An exposed beta sheet is an awkward surface to grip. At this site on a NUDIX domain-containing protein from Bacillales, nonpolar side chains lie among charged groups and backbone atoms that need hydrogen bonds. A binder has to cover the greasy parts without stranding the polar ones.

Target sequence: MNFPVSIKGIIIREDNVLLLKNERNEWELPGGRLEKGEAPQKCLIREIKEELNIDCTVKQLVDTWVYEVLPGKQVFIVIYYCECDDFSQLKISEEHVEYGWVSLSKLKQSQIPEGYLNSIFKVI

Starting binder, a 79-residue miniprotein: DVLKRLMALFEELRKMGKSPEGIVSILSRFLERNLDKIKDKNLRRILRNIVIFYEQNGPESAEQLYNVFKEFLEELKRR

In silico complex, binder last:
């Protein structure tokens, strides 16, 4: 049985959170699968650089979440708070559809899985 | 108290040369018996979800969970 572990990062700028839109038209936190032997913080830095072309510092672990994406298909989500000083080079990879700075005040109106929503509100 | 015991157990098992799988198994069993004694709700949820995921996925998840456990316990030492 092969259940992936994903490392996700919360990045906030001026009351907005940085999100990626997935193929289901839902917002999700940036990040990705933890590779074998890889440290979670290194994974997150690597994935955010690949997805958004920005350099972050990984801060505290905020939450974990066993996310059942489909019946019988689970992903273990590990969520960190992250800080980034420079967004001038921000560029979504060709493999992703869209990114956005979503207002914290409008976040509950957005299509975002509850686990991400709950984690974001723990850091504000 | 329970978190200090967890951290001490982790270090002891590493010094004994236990495999990542062995360490995760033992830590998970310790947590099963002691999670309710952790008063911090956020820390309790974090640790509970690790245990749940290990129970559902068994040895195949152990190496990934070991790295998550290790980083989390190192962070707790800093708190």
């Amino acid at each position: 049985m092969n259940f992936p572990v994903s490392i996700k990062g919360i990045i906030i700028r001026e009351d907005n959170v940085l999100l990626l839109k997935n193929e289901r038209n839902e917002w999700e936190l940036p990040g990705g699968r933890l590779e074998k032997g890889e440290a979670p913080q290194k994974c997150l830095i690597r994935e955010i650089k690949e997805e958004l072309n920005i350099d972050c510092t990984v801060k505290q672990l905020v939450d974990t979440w066993v996310y059942e994406v489909l019946p019988g298909k689970q992903v273990f989500i590990v969520i960190y708070y992250c800080e980034c000083d420079d967004f001038s080079q921000l560029k979504i990879s060709e493999e992703h559809v869209e990114y956005g700075w979503v207002s914290l005040s409008k976040l509950k109106q957005s299509q975002i899985p509850e686990g991400y929503l709950n984690s974001i509100f723990k850091v504000i | 108290d329970v978190l200090k015991r967890l951290m001490a157990l982790f270090e002891e098992l590493r010094k004994m040369g236990k495999s990542p799988e062995g360490i995760v198994s033992i830590l998970s069993r310790f947590l099963e018996r002691n999670l309710d004694k952790i008063k911090d709700k956020n820390l309790r949820r974090i640790l509970r979800n690790i245990v749940i995921f290990y129970e559902q996925n068994g040895p195949e998840s152990a190496e990934q969970l070991y790295n998550v456990f290790k980083e989390f316990l190192e962070e707790l030492k800093r708190r």

The binder meets the target with its third and fourth helices. Helix 3 crosses the target's Asp63, Thr64 and Phe76 and extends to Phe3, while helix 4 runs past the target's Leu34, Pro40, Val78 and Leu61. Every structure and binding outcome here is a computed prediction, with no affinity measurement behind it. Each variant is built on, and compared with, the best design so far, called the parent sequence.

## Variant 1: Glu60→Asn

Glu60→Asn is predicted to improve binding. In helix 4, the binder's glutamate lay against the target's Met1 and hydrogen-bonded to its backbone. Asparagine only grazes the target's Met1, Asn2 and Phe3, and a hydrogen bond from binder Asn49 to target Thr64 also disappears. These contacts do not explain the gain. The replacement enters the parent sequence.

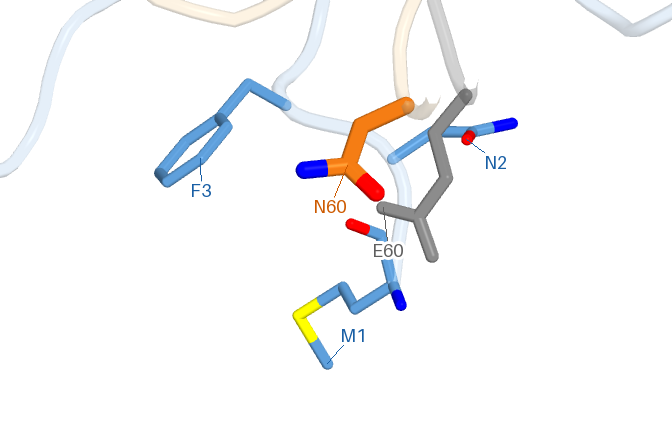
Glu60→Asn beside target Met1, Asn2 and Phe3, with the old side chain gray, the new one orange and target residues blue. Here and below, any dashes link polar atoms that lie close in one sampled model; the text counts only contacts that most of the models share.

## Variant 2: Phe53→Trp/Asn67→Glu

The pair Phe53→Trp/Asn67→Glu is predicted to improve binding. In helix 3, phenylalanine covered the target's Val66 and Phe76, and tryptophan extends that coverage to Phe3, Gln74 and Val75. In helix 4, glutamate settles against the target's Gly37, Glu38 and Pro40, which asparagine merely brushed. Either larger side chain could help by burying more surface, and both are kept.

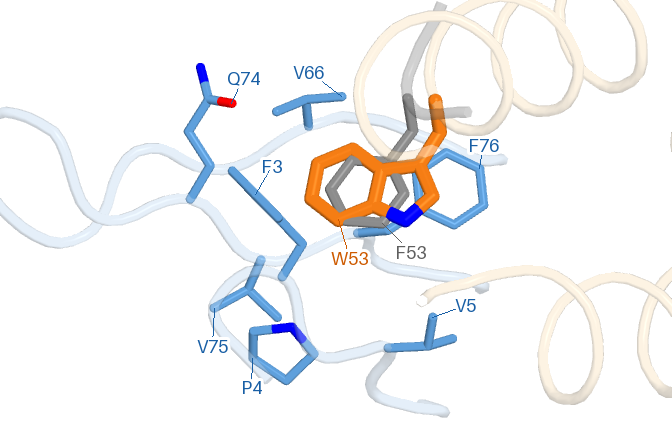
Phe53→Trp among target Phe3, Val66, Gln74, Val75 and Phe76.

## Variant 3: Glu67→Asp

Glu67→Asp is predicted to impair binding. Aspartate keeps the charge but is one methylene shorter, and it only skims the target's Gly37, Glu38 and Pro40, where glutamate rested. Reach therefore seems to matter beside this loop. The parent sequence keeps Glu67.

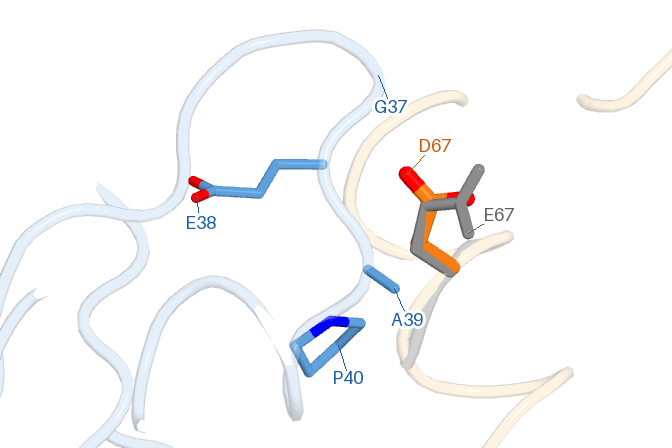
Glu67→Asp next to target Gly37, Glu38, Ala39 and Pro40.

## Variant 4: Asn60→Glu/Glu63→Phe

With Asn60→Glu/Glu63→Phe, predicted binding is essentially unchanged. The restored glutamate at binder position 60 leans on the target's Phe3, whereas asparagine just grazed Met1. The binder's Glu63 lay against the target's Lys36, but phenylalanine finds no lasting partner. The effects may be small or may cancel, and neither replacement is retained.

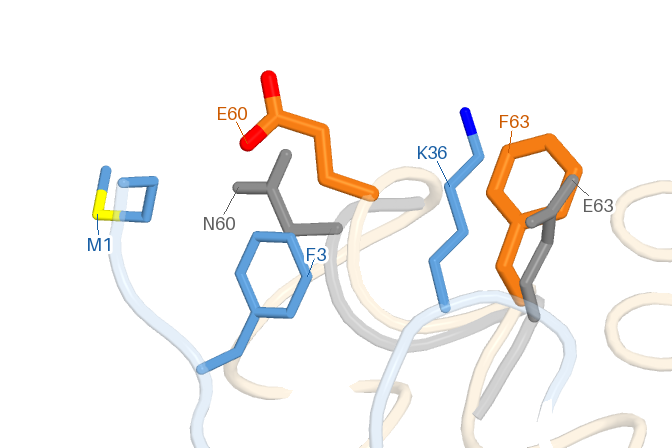
Asn60→Glu/Glu63→Phe with target Met1, Phe3 and Lys36.

## Variant 5: Glu67→Ala/Val68→Lys

Glu67→Ala/Val68→Lys is predicted to impair binding severely. The binder can no longer be placed reliably, so only the old contacts can be read: Glu67 met the target's Gly37, Glu38 and Pro40, and Val68 sat on the target's Val78. Forcing a charge onto that nonpolar spot is a plausible cause, though alanine also gives up reach toward the loop. Both are discarded.

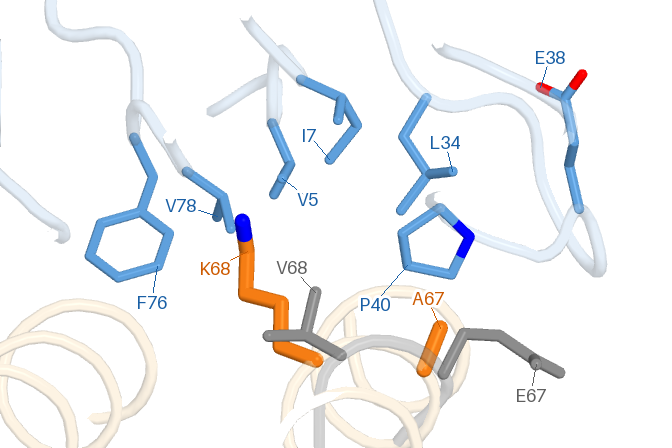
Glu67→Ala/Val68→Lys laid onto the parent's pose, near target Leu34, Glu38, Pro40, Phe76 and Val78.

## Variant 6: Asn57→Val

A large improvement in binding is predicted for Asn57→Val. Both side chains, in helix 3, touch the target's Phe3, but valine offers the ring hydrocarbon in place of an amide that prefers water. This better match probably underlies the gain. Elsewhere, binder Arg45 settles against target Asp63 and binder Arg79 hydrogen-bonds to the backbone of target Leu61, while the bond from binder Asn49 to target Thr64, regained in variant 2, lapses. Val57 joins the parent sequence.

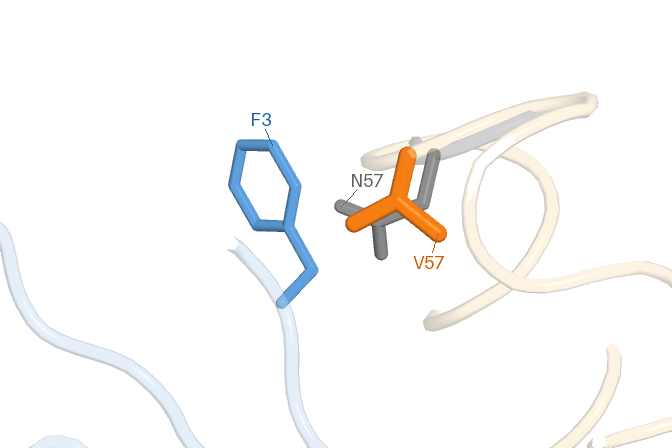
Asn57→Val beside target Phe3.

## Variant 7: Val57→His

Val57→His is predicted to impair binding. Histidine still contacts the target's Phe3, but it is bulkier and more polar than valine. Further along helix 3, Arg45 and Ile46 lose their packing with the target's Asp63 and Val62. Taken with the asparagine result, this suggests that the ring prefers a compact nonpolar neighbor. Valine stays.

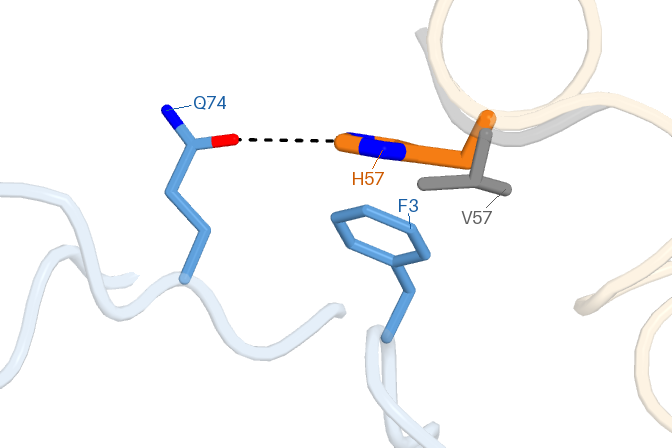
Val57→His with target Phe3 and Gln74.

## Variant 8: Glu71→Ala/Glu75→Gln

Together, Glu71→Ala/Glu75→Gln are predicted to impair binding. The binder's Glu71 hydrogen-bonded to the target's Tyr80 and Gln41 backbone, whereas alanine only rests on Pro40. Further along helix 4, Gln75 stays against the target's Gln60 but lacks glutamate's hydrogen bond to the Leu61 backbone, and binder Arg79 loses its own bond there. This variant cannot tell us which loss matters, and it is set aside.

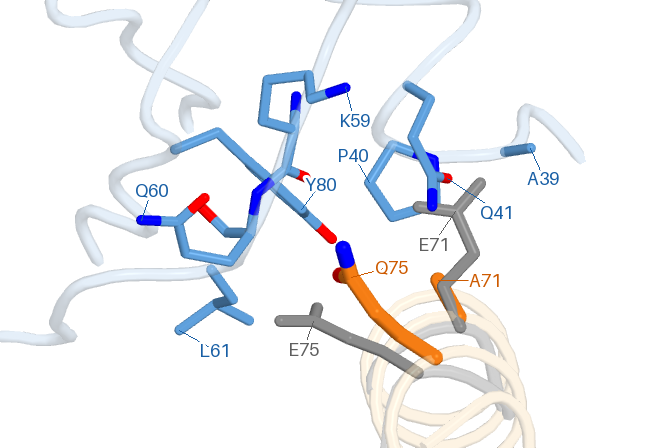
Glu71→Ala/Glu75→Gln near target Pro40, Gln41, Gln60, Leu61 and Tyr80.

## Variant 9: Glu75→Trp

Glu75→Trp is predicted to impair binding greatly. Tryptophan still lies against the target's Gln60, but the hydrogen bonds from binder positions 75 and 79 to the target's Leu61 backbone are gone. An indole cannot take over a carboxylate's role as an acceptor, so this exposed backbone probably needs a polar partner more than extra bulk. Glu75 remains.

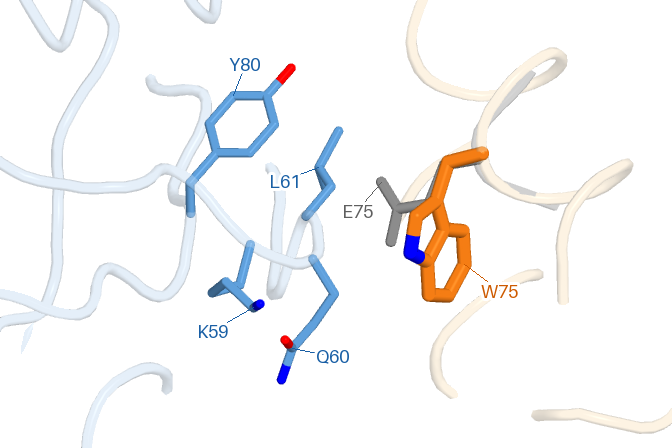
Glu75→Trp near target Lys59, Gln60, Leu61 and Tyr80.

## Variant 10: Trp53→Ala

The model predicts that Trp53→Ala impairs binding. Tryptophan spanned the target's Phe3, Val66, Gln74, Val75 and Phe76, while alanine reaches only Phe76. The binder's Gln64 also loses its hydrogen bond to the backbone of target Leu34. Uncovering this largely nonpolar patch is the likely cost, so tryptophan is retained.

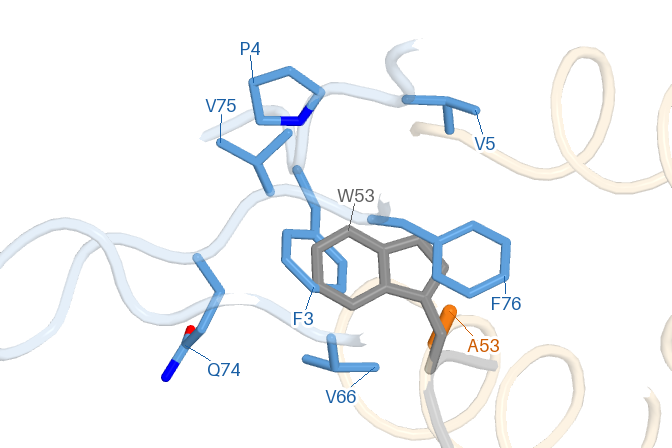
Trp53→Ala among target Phe3, Val66, Gln74, Val75 and Phe76.

## Variant 11: Trp53→Phe/Gln64→Gly

For Trp53→Phe/Gln64→Gly, the prediction is sharply impaired binding. Phenylalanine preserves most of tryptophan's footprint, trading the target's Phe3 for Pro4. Glycine keeps little of what the binder's Gln64 supplied: packing with the target's Met1, Val5 and Leu34, and a hydrogen bond to the Leu34 backbone. Glycine also tends to destabilize helices, making it the likelier cause, though it is not tested alone. The parent sequence stands.

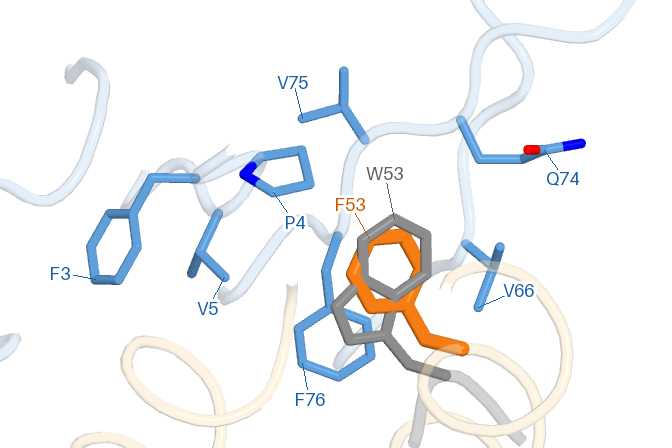
Trp53→Phe with target Phe3, Pro4, Val66, Gln74 and Phe76.

## Variant 12: Glu67→Gln/Glu71→Lys

Glu67→Gln/Glu71→Lys is predicted to impair binding. Glutamine shifts from the target's Gly37 and Glu38 to Glu38 and Pro40. Lysine lies along the target's Pro40, Gln41 and Tyr80 without glutamate's hydrogen bonds to the latter two. A long cation may be a poor fit beside these hydrogen-bond donors, but the replacements cannot be separated. Neither is adopted.

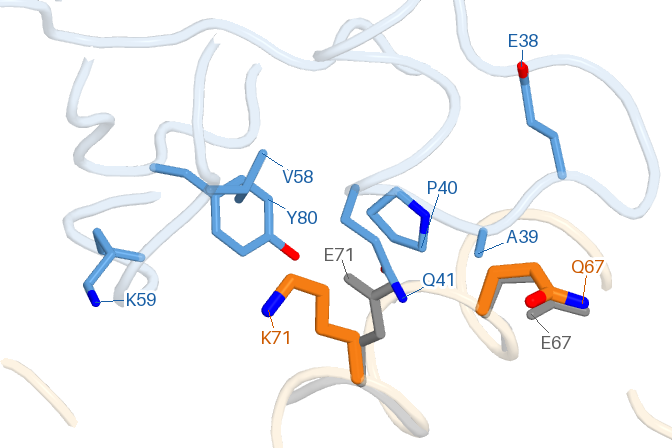
Glu67→Gln/Glu71→Lys near target Glu38, Pro40, Gln41 and Tyr80.

## Variant 13: Glu71→Leu

Binding is predicted to be heavily impaired by Glu71→Leu, and the model finds no dependable placement for the binder. Glutamate had fitted against the target's Pro40 and Gln41, bonding to the Gln41 backbone and to Tyr80. A branched hydrocarbon might crowd these polar groups and shut out water while offering no hydrogen bond, but there is no trustworthy structure to confirm that. Leucine is dropped.

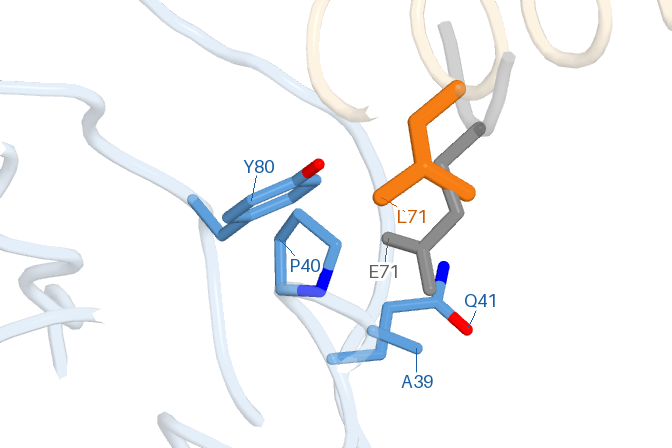
Glu71→Leu near target Ala39, Pro40, Gln41 and Tyr80.

## Variant 14: Ile50→Met/Gln56→Lys

Ile50→Met/Gln56→Lys is predicted to improve binding. Both sit in helix 3. Methionine, like isoleucine, rests on the target's Phe76, and its flexible chain may follow the ring more closely. Lysine lies against the target's Gln74, where glutamine only brushed Val66 and Gln74. The binder's Ser61 also gains a hydrogen bond to the backbone of target Phe3. The credit cannot be divided, and both replacements pass into the parent sequence.

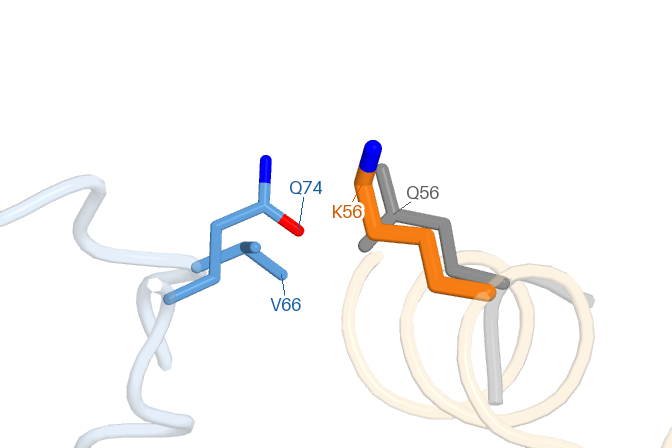
Gln56→Lys beside target Val66 and Gln74.

## Variant 15: Leu65→Lys/Glu75→Asp

Leu65→Lys/Glu75→Asp is predicted to impair binding substantially. In helix 4, leucine helped cover the target's Phe76, whereas lysine makes no sustained contact. Aspartate hardly reaches the target's Gln60 and Leu61 and loses glutamate's backbone hydrogen bond. A nonpolar contact and a polar anchor thus vanish together, and either loss could be responsible. The parent sequence is unchanged.

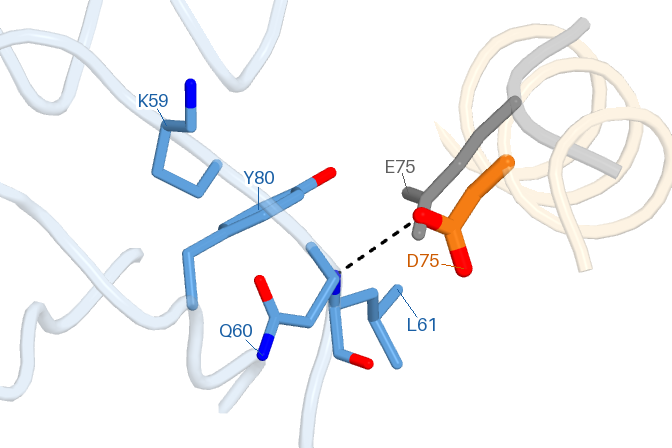
Glu75→Asp near target Lys59, Gln60, Leu61 and Tyr80.

## Variant 16: Met7→Ile

Met7→Ile leaves predicted binding about where it was. This position is in helix 1 of the binder, and neither side chain keeps any contact with the target. A neutral result is unsurprising for a conservative swap away from the interface. Methionine stays.

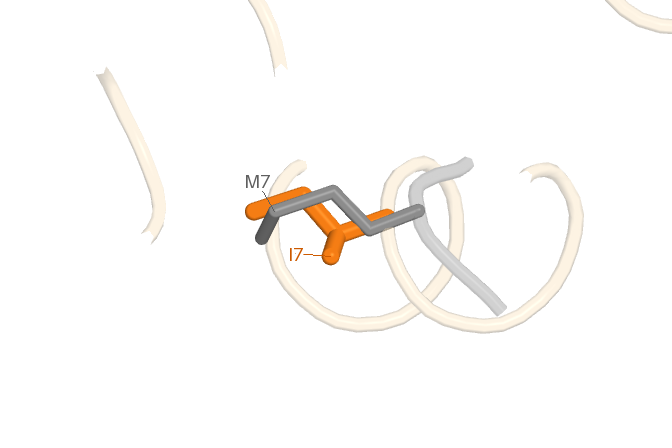
Met7→Ile, with no target residue close enough to be drawn.

## Variant 17: Ser61→Val/Phe72→Thr

The combination Ser61→Val/Phe72→Thr is predicted to impair binding. Valine lacks the hydroxyl with which serine bonded to the backbone of target Phe3, and it only grazes Phe3 and Val5. Threonine still touches the target's Leu61, but offers far less nonpolar surface than phenylalanine. Both are also beta-branched, which suits helix 4 poorly. New hydrogen bonds from binder Asn42 to the target's Val62 backbone and Lys122 apparently do not compensate, and the pair is rejected.

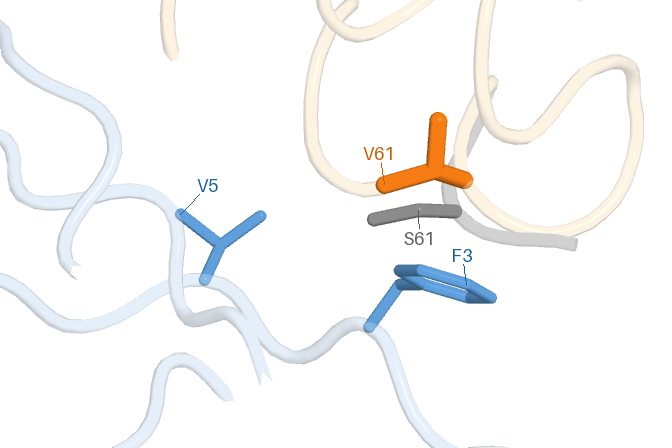
Ser61→Val beside target Phe3 and Val5.

## Variant 18: Asn60→Asp/Glu71→Ala

Asn60→Asp/Glu71→Ala is predicted to improve binding. Aspartate gives up asparagine's contact with the target's Phe3. Alanine keeps only the target's Pro40, surrendering the hydrogen bonds to Gln41 and Tyr80. Elsewhere, binder Glu63 forms a salt bridge with target Lys36, and binder Asn49 gains contact with target Phe76. The local contacts do not explain the gain, but Glu71's hydrogen bonds are evidently dispensable here. That casts suspicion on Gln75 in variant 8, although the backgrounds differ. Both replacements are carried forward.

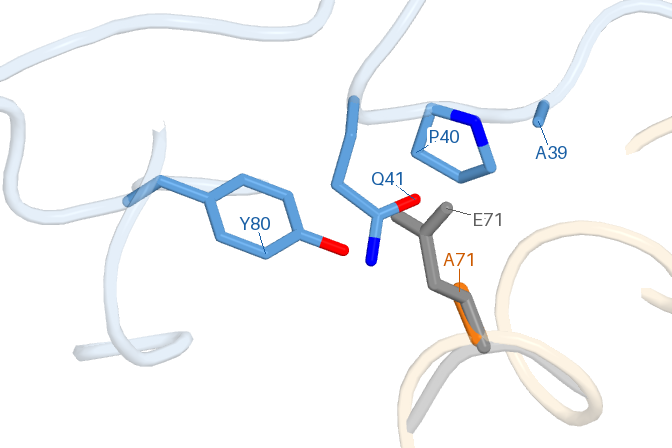
Glu71→Ala near target Ala39, Pro40, Gln41 and Tyr80.

## The resulting design

Variant 18 is the best design overall, with a confidently modelled interface and predicted binding far better than at the start. Relative to the starting binder, it carries Ile50→Met/Phe53→Trp/Gln56→Lys/Asn57→Val/Glu60→Asp/Asn67→Glu/Glu71→Ala.

Final sequence: DVLKRLMALFEELRKMGKSPEGIVSILSRFLERNLDKIKDKNLRRILRNMVIWYEKVGPDSAEQLYEVFKAFLEELKRR

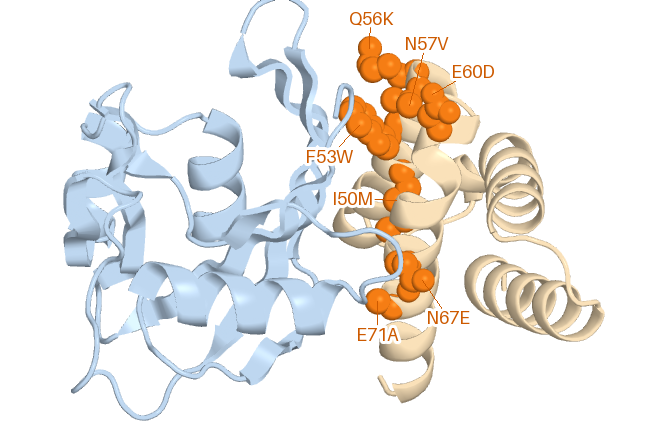
The final complex, with the target pale blue, the binder pale orange and the side chains that differ from the start as orange spheres.

## What this target asks of a binder

The predictions favor nonpolar cover for the target's Phe3, Val66 and Phe76, with a large aromatic at binder position 53 and a compact hydrophobe at 57. The binder's Met50, Leu65, Val68 and Phe72 extend this cover across the target's Phe76, Val78 and Leu61, though their replacements were tested only in pairs.

Around that patch, the favored side chains are polar and long enough to reach their partners. The binder's Glu75 bonds to the backbone of target Leu61, Gln64 bonds to that of Leu34, Glu67 lies along the target's Gly37 and Glu38, and Lys56 meets the target's Gln74. The binder's Arg45, Ile46 and Asn49 hold the target's Asp63 and Thr64, but were never varied. Binder position 71 accepts glutamate or, alongside Asp60, alanine, and position 60 needs no direct contact.

The predictions argue against shortening the binder's Glu67, putting tryptophan at 75 or leucine at 71, and using polar residues at 57. On the weaker evidence of paired replacements, they also disfavor lysine at 65 or 68 and glycine at 64.